The target was a pentapeptide repeat-containing protein from an unclassified Mesorhizobium: MADEIDLELVRSGAKDLSRTDLRHADLTGRDFSGADFSGAKLDRIRAKDANLSGANLSSASIVGADFFHANLTAAILPSVMVAVKITPT

The starting binder was a 125-residue nanobody: QVQLVETGGGLVQAGGSLRLSCAASGRTSDIIIMAWFRQAPGTEREFVALISYEGRTLYADSVKGRFVISRDNDKNMAYLQMNSLKSEDTAIYYCGAVSRYSKPGPGPVGRFPYWGQGTQVTVSS

The site comprised a helical stretch of the target, bearing hydrophobic I5 and L9 among acidic E4, D6 and E8, and the following loop, from G13 to D21. All three of the nanobody's complementarity-determining regions (CDRs) touched it. Residues are numbered sequentially along each chain, without an antibody numbering scheme. All structures and outcomes were computed, and none was measured experimentally. Each mutant was made from, and compared with, the best design so far, called the current lead.

## Mutant 1: S52D

Binder S52, in CDR2, only grazed target E8 and S12. The predicted consequence of S52D for complex formation was a large loss. The aspartate hydrogen-bonded to S12 but pressed against E8, while binder R56 lost its packing there. Repulsion between the two carboxylates probably outweighed the new bond.

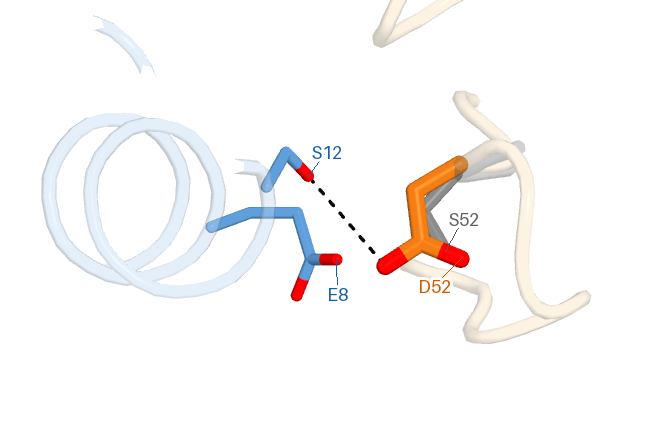
S52D beside target E8 and S12, with the old side chain gray, the new one orange and target residues blue. Each close-up shows one of several predicted models, with close polar atoms joined by dashes; a bond that most other predictions lack is treated as absent in the text.

## Mutant 2: I33Q

Binder I33, in CDR1, rested against target E8, L9 and S12. I33Q was predicted to make the binder far less sticky. No reliable bound arrangement emerged, so new contacts could not be assigned. A polar amide was presumably a poor substitute for a hydrocarbon against this face of the helix.

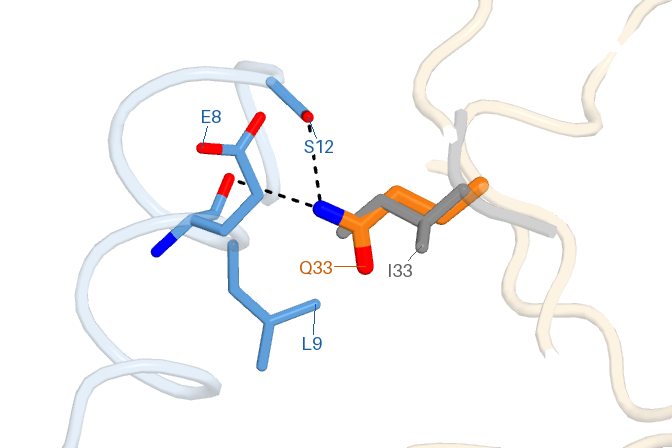
I33Q with target E8, L9 and S12.

## Mutant 3: R56G

Binder R56, in CDR2, lay against target E8 and R11, forming a salt bridge with the first and a hydrogen bond to the backbone of the second. With R56G, the modelled hold was far looser. Glycine scarcely reached E8, and binder F112 lost its packing against target I5. The arginine's reach and charge had probably both contributed.

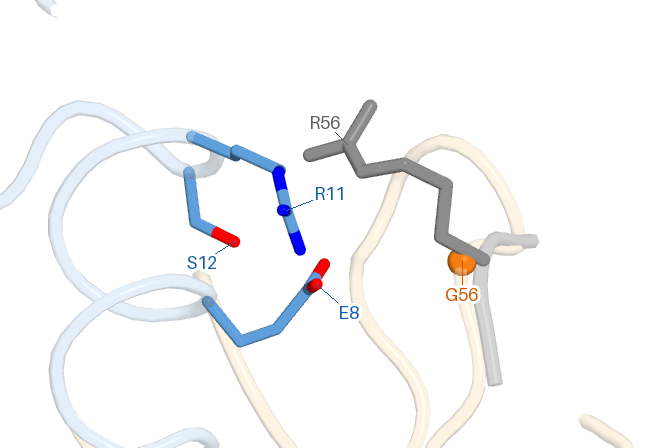
R56G with target E8, R11 and S12.

## Mutant 4: R111Y

Binder R111, in CDR3, touched target I5 and L9, formed a salt bridge with D6 and hydrogen-bonded to the R19 backbone. Predicted binding deteriorated sharply with R111Y. Tyrosine packed against I5, D6 and L9 and hydrogen-bonded to D6, but the salt bridge and backbone bond disappeared, as did binder F112's packing against I5. A neutral ring apparently could not replace the charge pair.

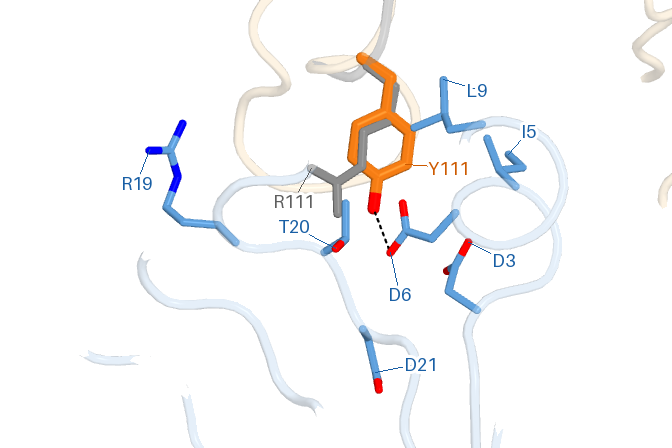
R111Y with target I5, D6, L9, R19 and their neighbors.

## Mutant 5: I32E

Binder I32, in CDR1, covered target S12 and A14. For complex formation, I32E meant a large computed loss. The complex could not be modelled with confidence. One plausible cause was the cost of stripping water from a carboxylate beside two small, uncharged residues.

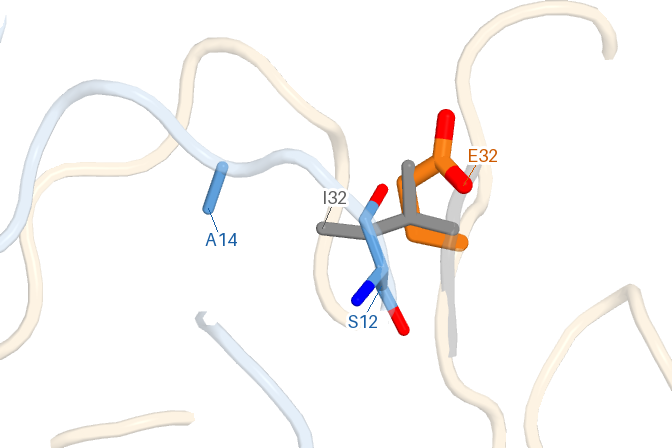
I32E with target S12 and A14.

## Mutant 6: S99G

Binder S99, in CDR3, had no persistent contact with the target. S99G rendered the binder stickier in the prediction and was carried forward. Glycine had no persistent contact either, so contacts did not explain the gain. Its greater backbone freedom may have helped the loop settle.

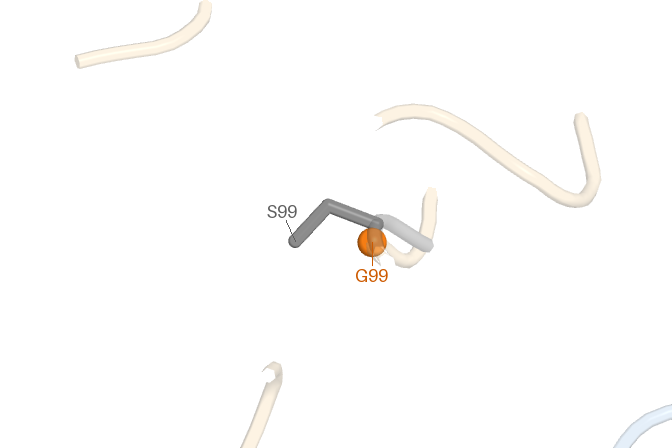
S99G, with no target residue near enough to draw.

## Mutant 7: P104G

Binder P104, in CDR3, leaned on target D16, and its backbone hydrogen-bonded to R19. With P104G, the predicted hold was tighter, and this mutant became the current lead. The glycine backbone bonded to D16 instead. Binder P106 now met target R19, and binder R111 gained packing against T20 and a bond to the S18 backbone, although R111 and F112 ceased to pack against target I5. Removing proline's ring frees both the backbone and its amide nitrogen, which may have let the two loops fit together better.

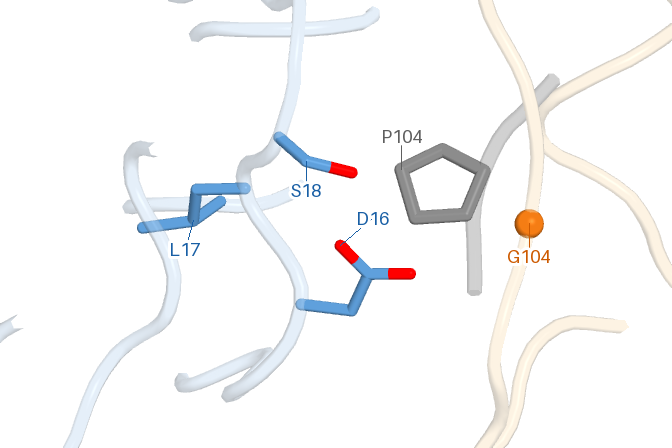
P104G with target D16, L17 and S18.

## Mutant 8: F112D

Binder F112, in CDR3, now only brushed target I5. Relative to the current lead, computed binding deteriorated greatly with F112D. Aspartate made no lasting target contact. Binder V109 gained packing against I5, while K103 and P106 lost theirs against target D16 and R19, respectively. These scattered changes suggested that the aromatic ring had supported the shape of CDR3.

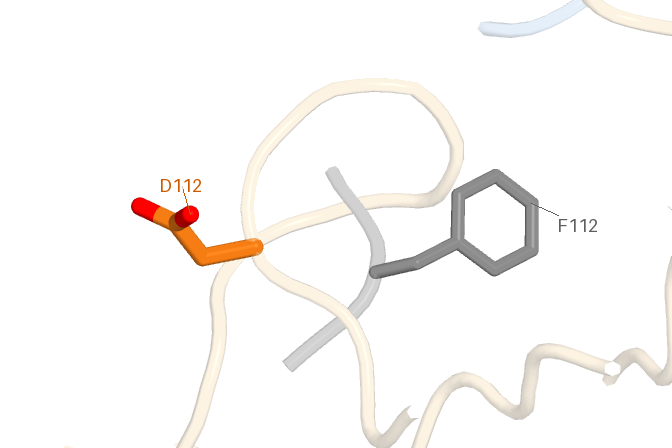
F112D, with the old binder superimposed on the new pose and no target residue near enough to draw.

## Mutant 9: E54R

Binder E54, in CDR2, had marginal contact with target S12. The expected consequence of E54R for complex formation was a loss. Arginine found no steady partner on the target, and the contacts left the result unexplained. Adding positive charge near an acidic site was evidently not enough.

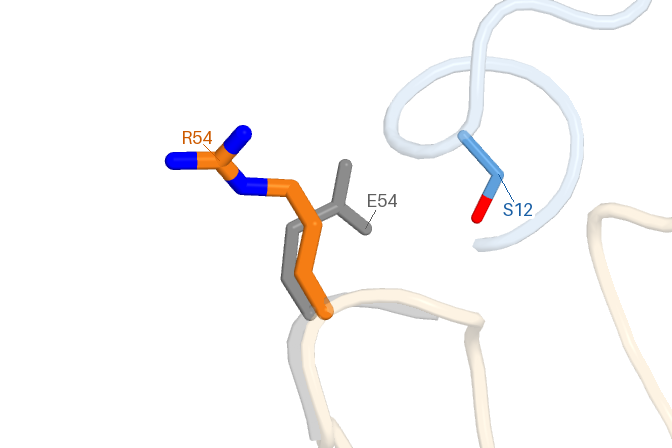
E54R with target S12.

## Mutant 10: K103R

Binder K103, in CDR3, packed against target D16 and formed a salt bridge with D36. K103R left the modelled binder about as sticky as before and was not adopted. Arginine gave up the packing but kept the salt bridge, suggesting that either positive side chain could serve.

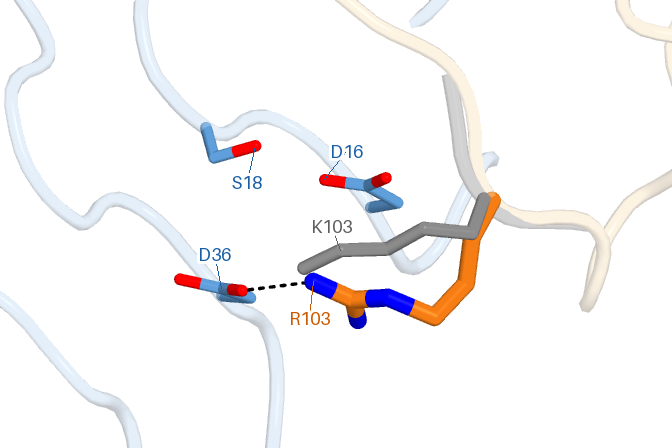
K103R with target D16, S18 and D36.

## Mutant 11: R111K

In the current lead, binder R111 paired with target D6, touched L9 and T20, and bonded to the S18 and R19 backbones. With R111K, the predicted hold was neither appreciably tighter nor looser, so arginine stayed. Lysine packed against D6 and formed salt bridges with target D3 and D6, while losing the other contacts. Set beside R111Y, this pointed to positive charge as the main requirement.

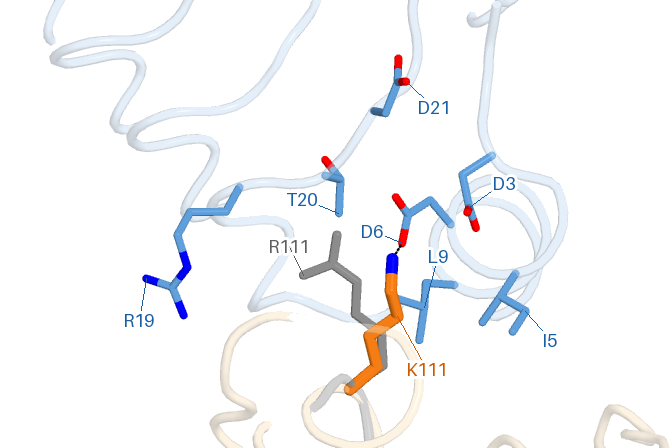
R111K with target D3, D6, L9, R19, T20 and their neighbors.

## Mutant 12: L50Y

Binder L50, in CDR2, sat against target I5 and E8. Predicted binding deteriorated with L50Y. Tyrosine kept both contacts and added hydrogen bonds to target E8 and R11. However, binder L58 lost its packing against I5, and the positive charges of binder R56 and target R11 drew close. The larger ring probably disturbed its neighbors more than its bonds could repay.

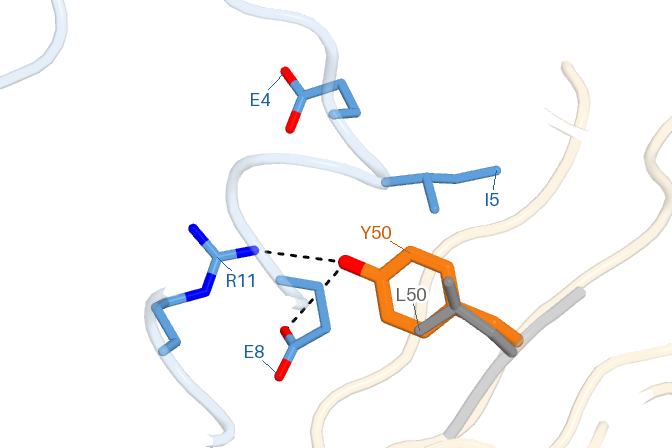
L50Y with target E4, I5, E8 and R11.

## Mutant 13: I32L

Binder I32 still lay over target S12 and A14. I32L made essentially no difference to computed complex formation and was not retained. Leucine preserved both contacts, and binder S52 settled against target E8. Together with I32E, this suggested that hydrophobic character mattered more here than the position of the branch.

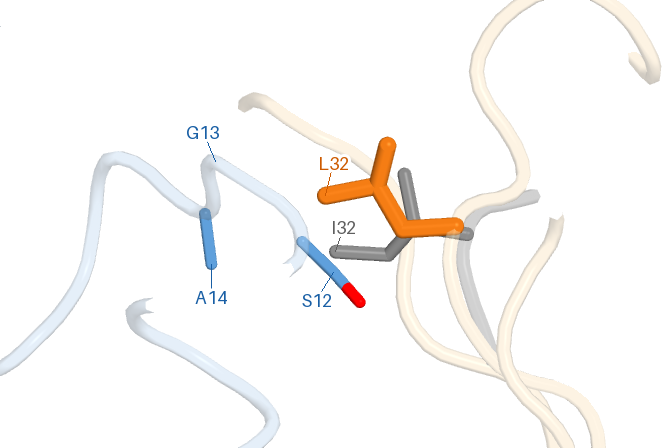
I32L with target S12, G13 and A14.

## Mutant 14: P108K

Binder P108, in CDR3, just reached target I5. P108K was predicted to make the binder hardly more or less sticky, and proline stayed. Lysine packed against I5, while binder R111 lost its bond to the target S18 backbone. These changes may have been minor or may have offset each other.

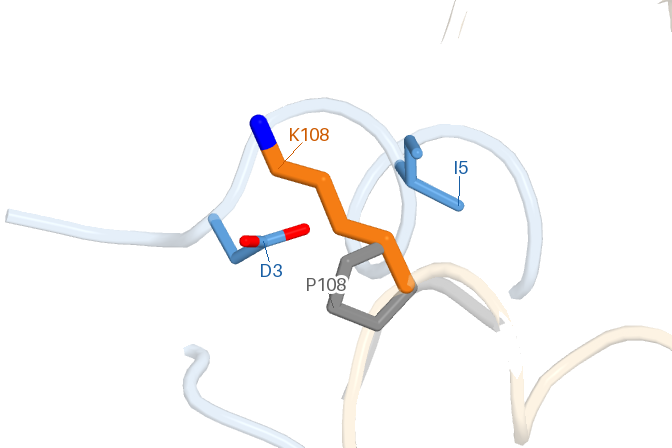
P108K with target D3 and I5.

## Mutant 15: K103L

Binder K103 still touched target D16 and paired with D36. With K103L, the computed hold was looser. Leucine only grazed D16 and could not form the salt bridge, although binder R100 gained packing against target G13. Since arginine had been tolerated, loss of the charge was the likely cause.

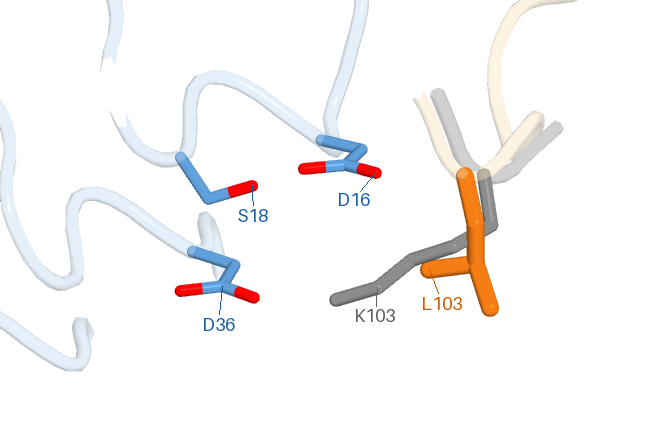
K103L with target D16, S18 and D36.

## Mutant 16: L58W

Binder L58, in CDR2, contacted target E4 and I5. Relative to the current lead, modelled binding declined with L58W. Tryptophan packed against E4 alone, and binder R56 lost a hydrogen bond to target S12. The bulky indole may have fitted poorly in this version of the interface.

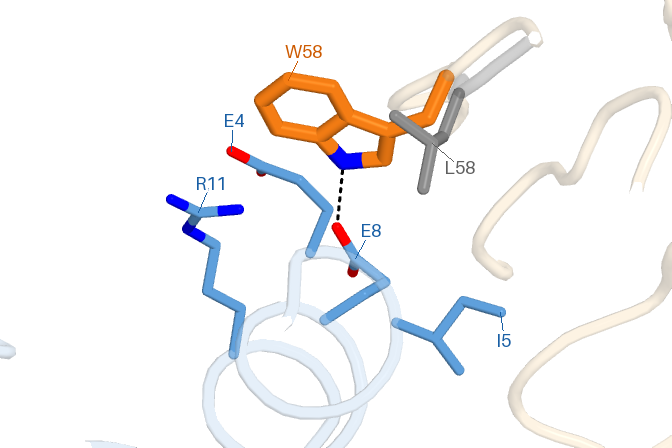
L58W with target E4, I5, E8 and R11.

## Mutant 17: G104I

Binder G104 met target D16 through a backbone hydrogen bond. G104I brought a predicted gain in complex formation and was carried forward. Isoleucine kept that bond and packed against target D16 and L17. Binder S52 and F112 gained packing against target E8 and I5, respectively, whereas binder K103 lost its D16 packing and D36 salt bridge, and P106 its R19 packing. Isoleucine probably combined a free backbone amide, which proline lacked, with a hydrophobic surface, which glycine lacked.

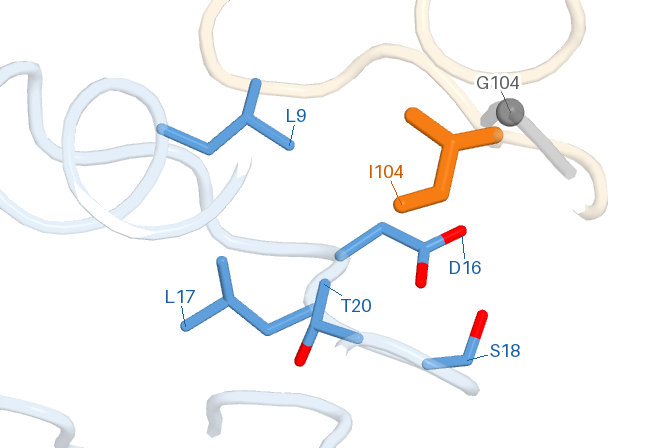
G104I with target D16, L17 and their neighbors.

## Mutant 18: V98T

Binder V98, in CDR3, rested on target L9. V98T left predicted stickiness much the same, and valine was kept. Threonine, similar in shape but more polar, only skimmed L9, while binder R111 regained packing against target I5. The valine contact was perhaps modest in value or readily compensated.

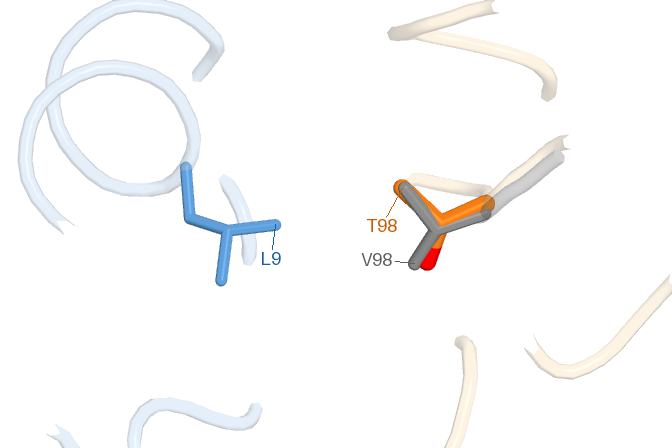
V98T with target L9.

## Mutant 19: L58W

L58W was made again, now in the lead carrying I104, where binder L58 still touched target E4 and I5. The expected hold was about equally tight, and leucine was retained. Tryptophan again packed only against E4, but this time binder R111 gained packing against I5 and R56 lost no hydrogen bond. The cost of the larger side chain therefore seemed to depend on the surrounding interface.

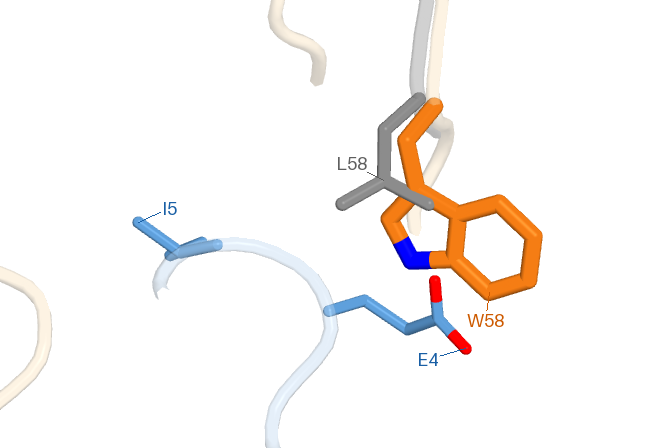
L58W with target E4 and I5.

## The resulting design

The best design was mutant 17, which differed from the start by S99G and P104I, the latter reached through glycine. Its interface was modelled with confidence, and its predicted binding was far better than that of the starting nanobody.

Its sequence was: QVQLVETGGGLVQAGGSLRLSCAASGRTSDIIIMAWFRQAPGTEREFVALISYEGRTLYADSVKGRFVISRDNDKNMAYLQMNSLKSEDTAIYYCGAVGRYSKIGPGPVGRFPYWGQGTQVTVSS

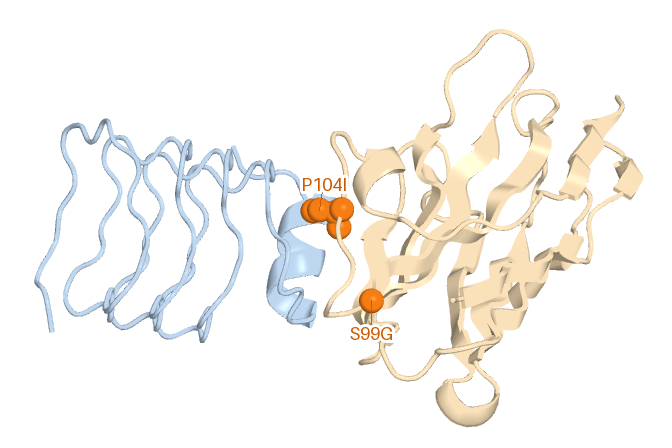
The whole final complex, with the target pale blue, the binder pale orange and side chains that differ from the start as orange spheres.

The predictions favored a binder that covered the target's helix and adjoining A14 with hydrophobic side chains: isoleucine or leucine at 32, together with I33, framework F47, L50, L58 and F112. Around this patch they favored positive charges with specific partners, namely arginine at 56 for target E8, and arginine or lysine at 111 for target D6. In CDR3 they preferred glycine at 99 and isoleucine at 104, which bonded through its backbone to target D16 and packed against L17. Lysine or arginine at 103 fared better than leucine, although the salt bridge to target D36 was absent from the final model.

The predictions disfavored acidic residues at binder positions 32, 52 and 112, glutamine at 33, arginine at 54, and the uncharged replacements tried at 56 and 111. Larger aromatic side chains in CDR2 brought no computed benefit: tyrosine at 50 was unfavorable despite its extra hydrogen bonds, and tryptophan at 58 was neutral at best.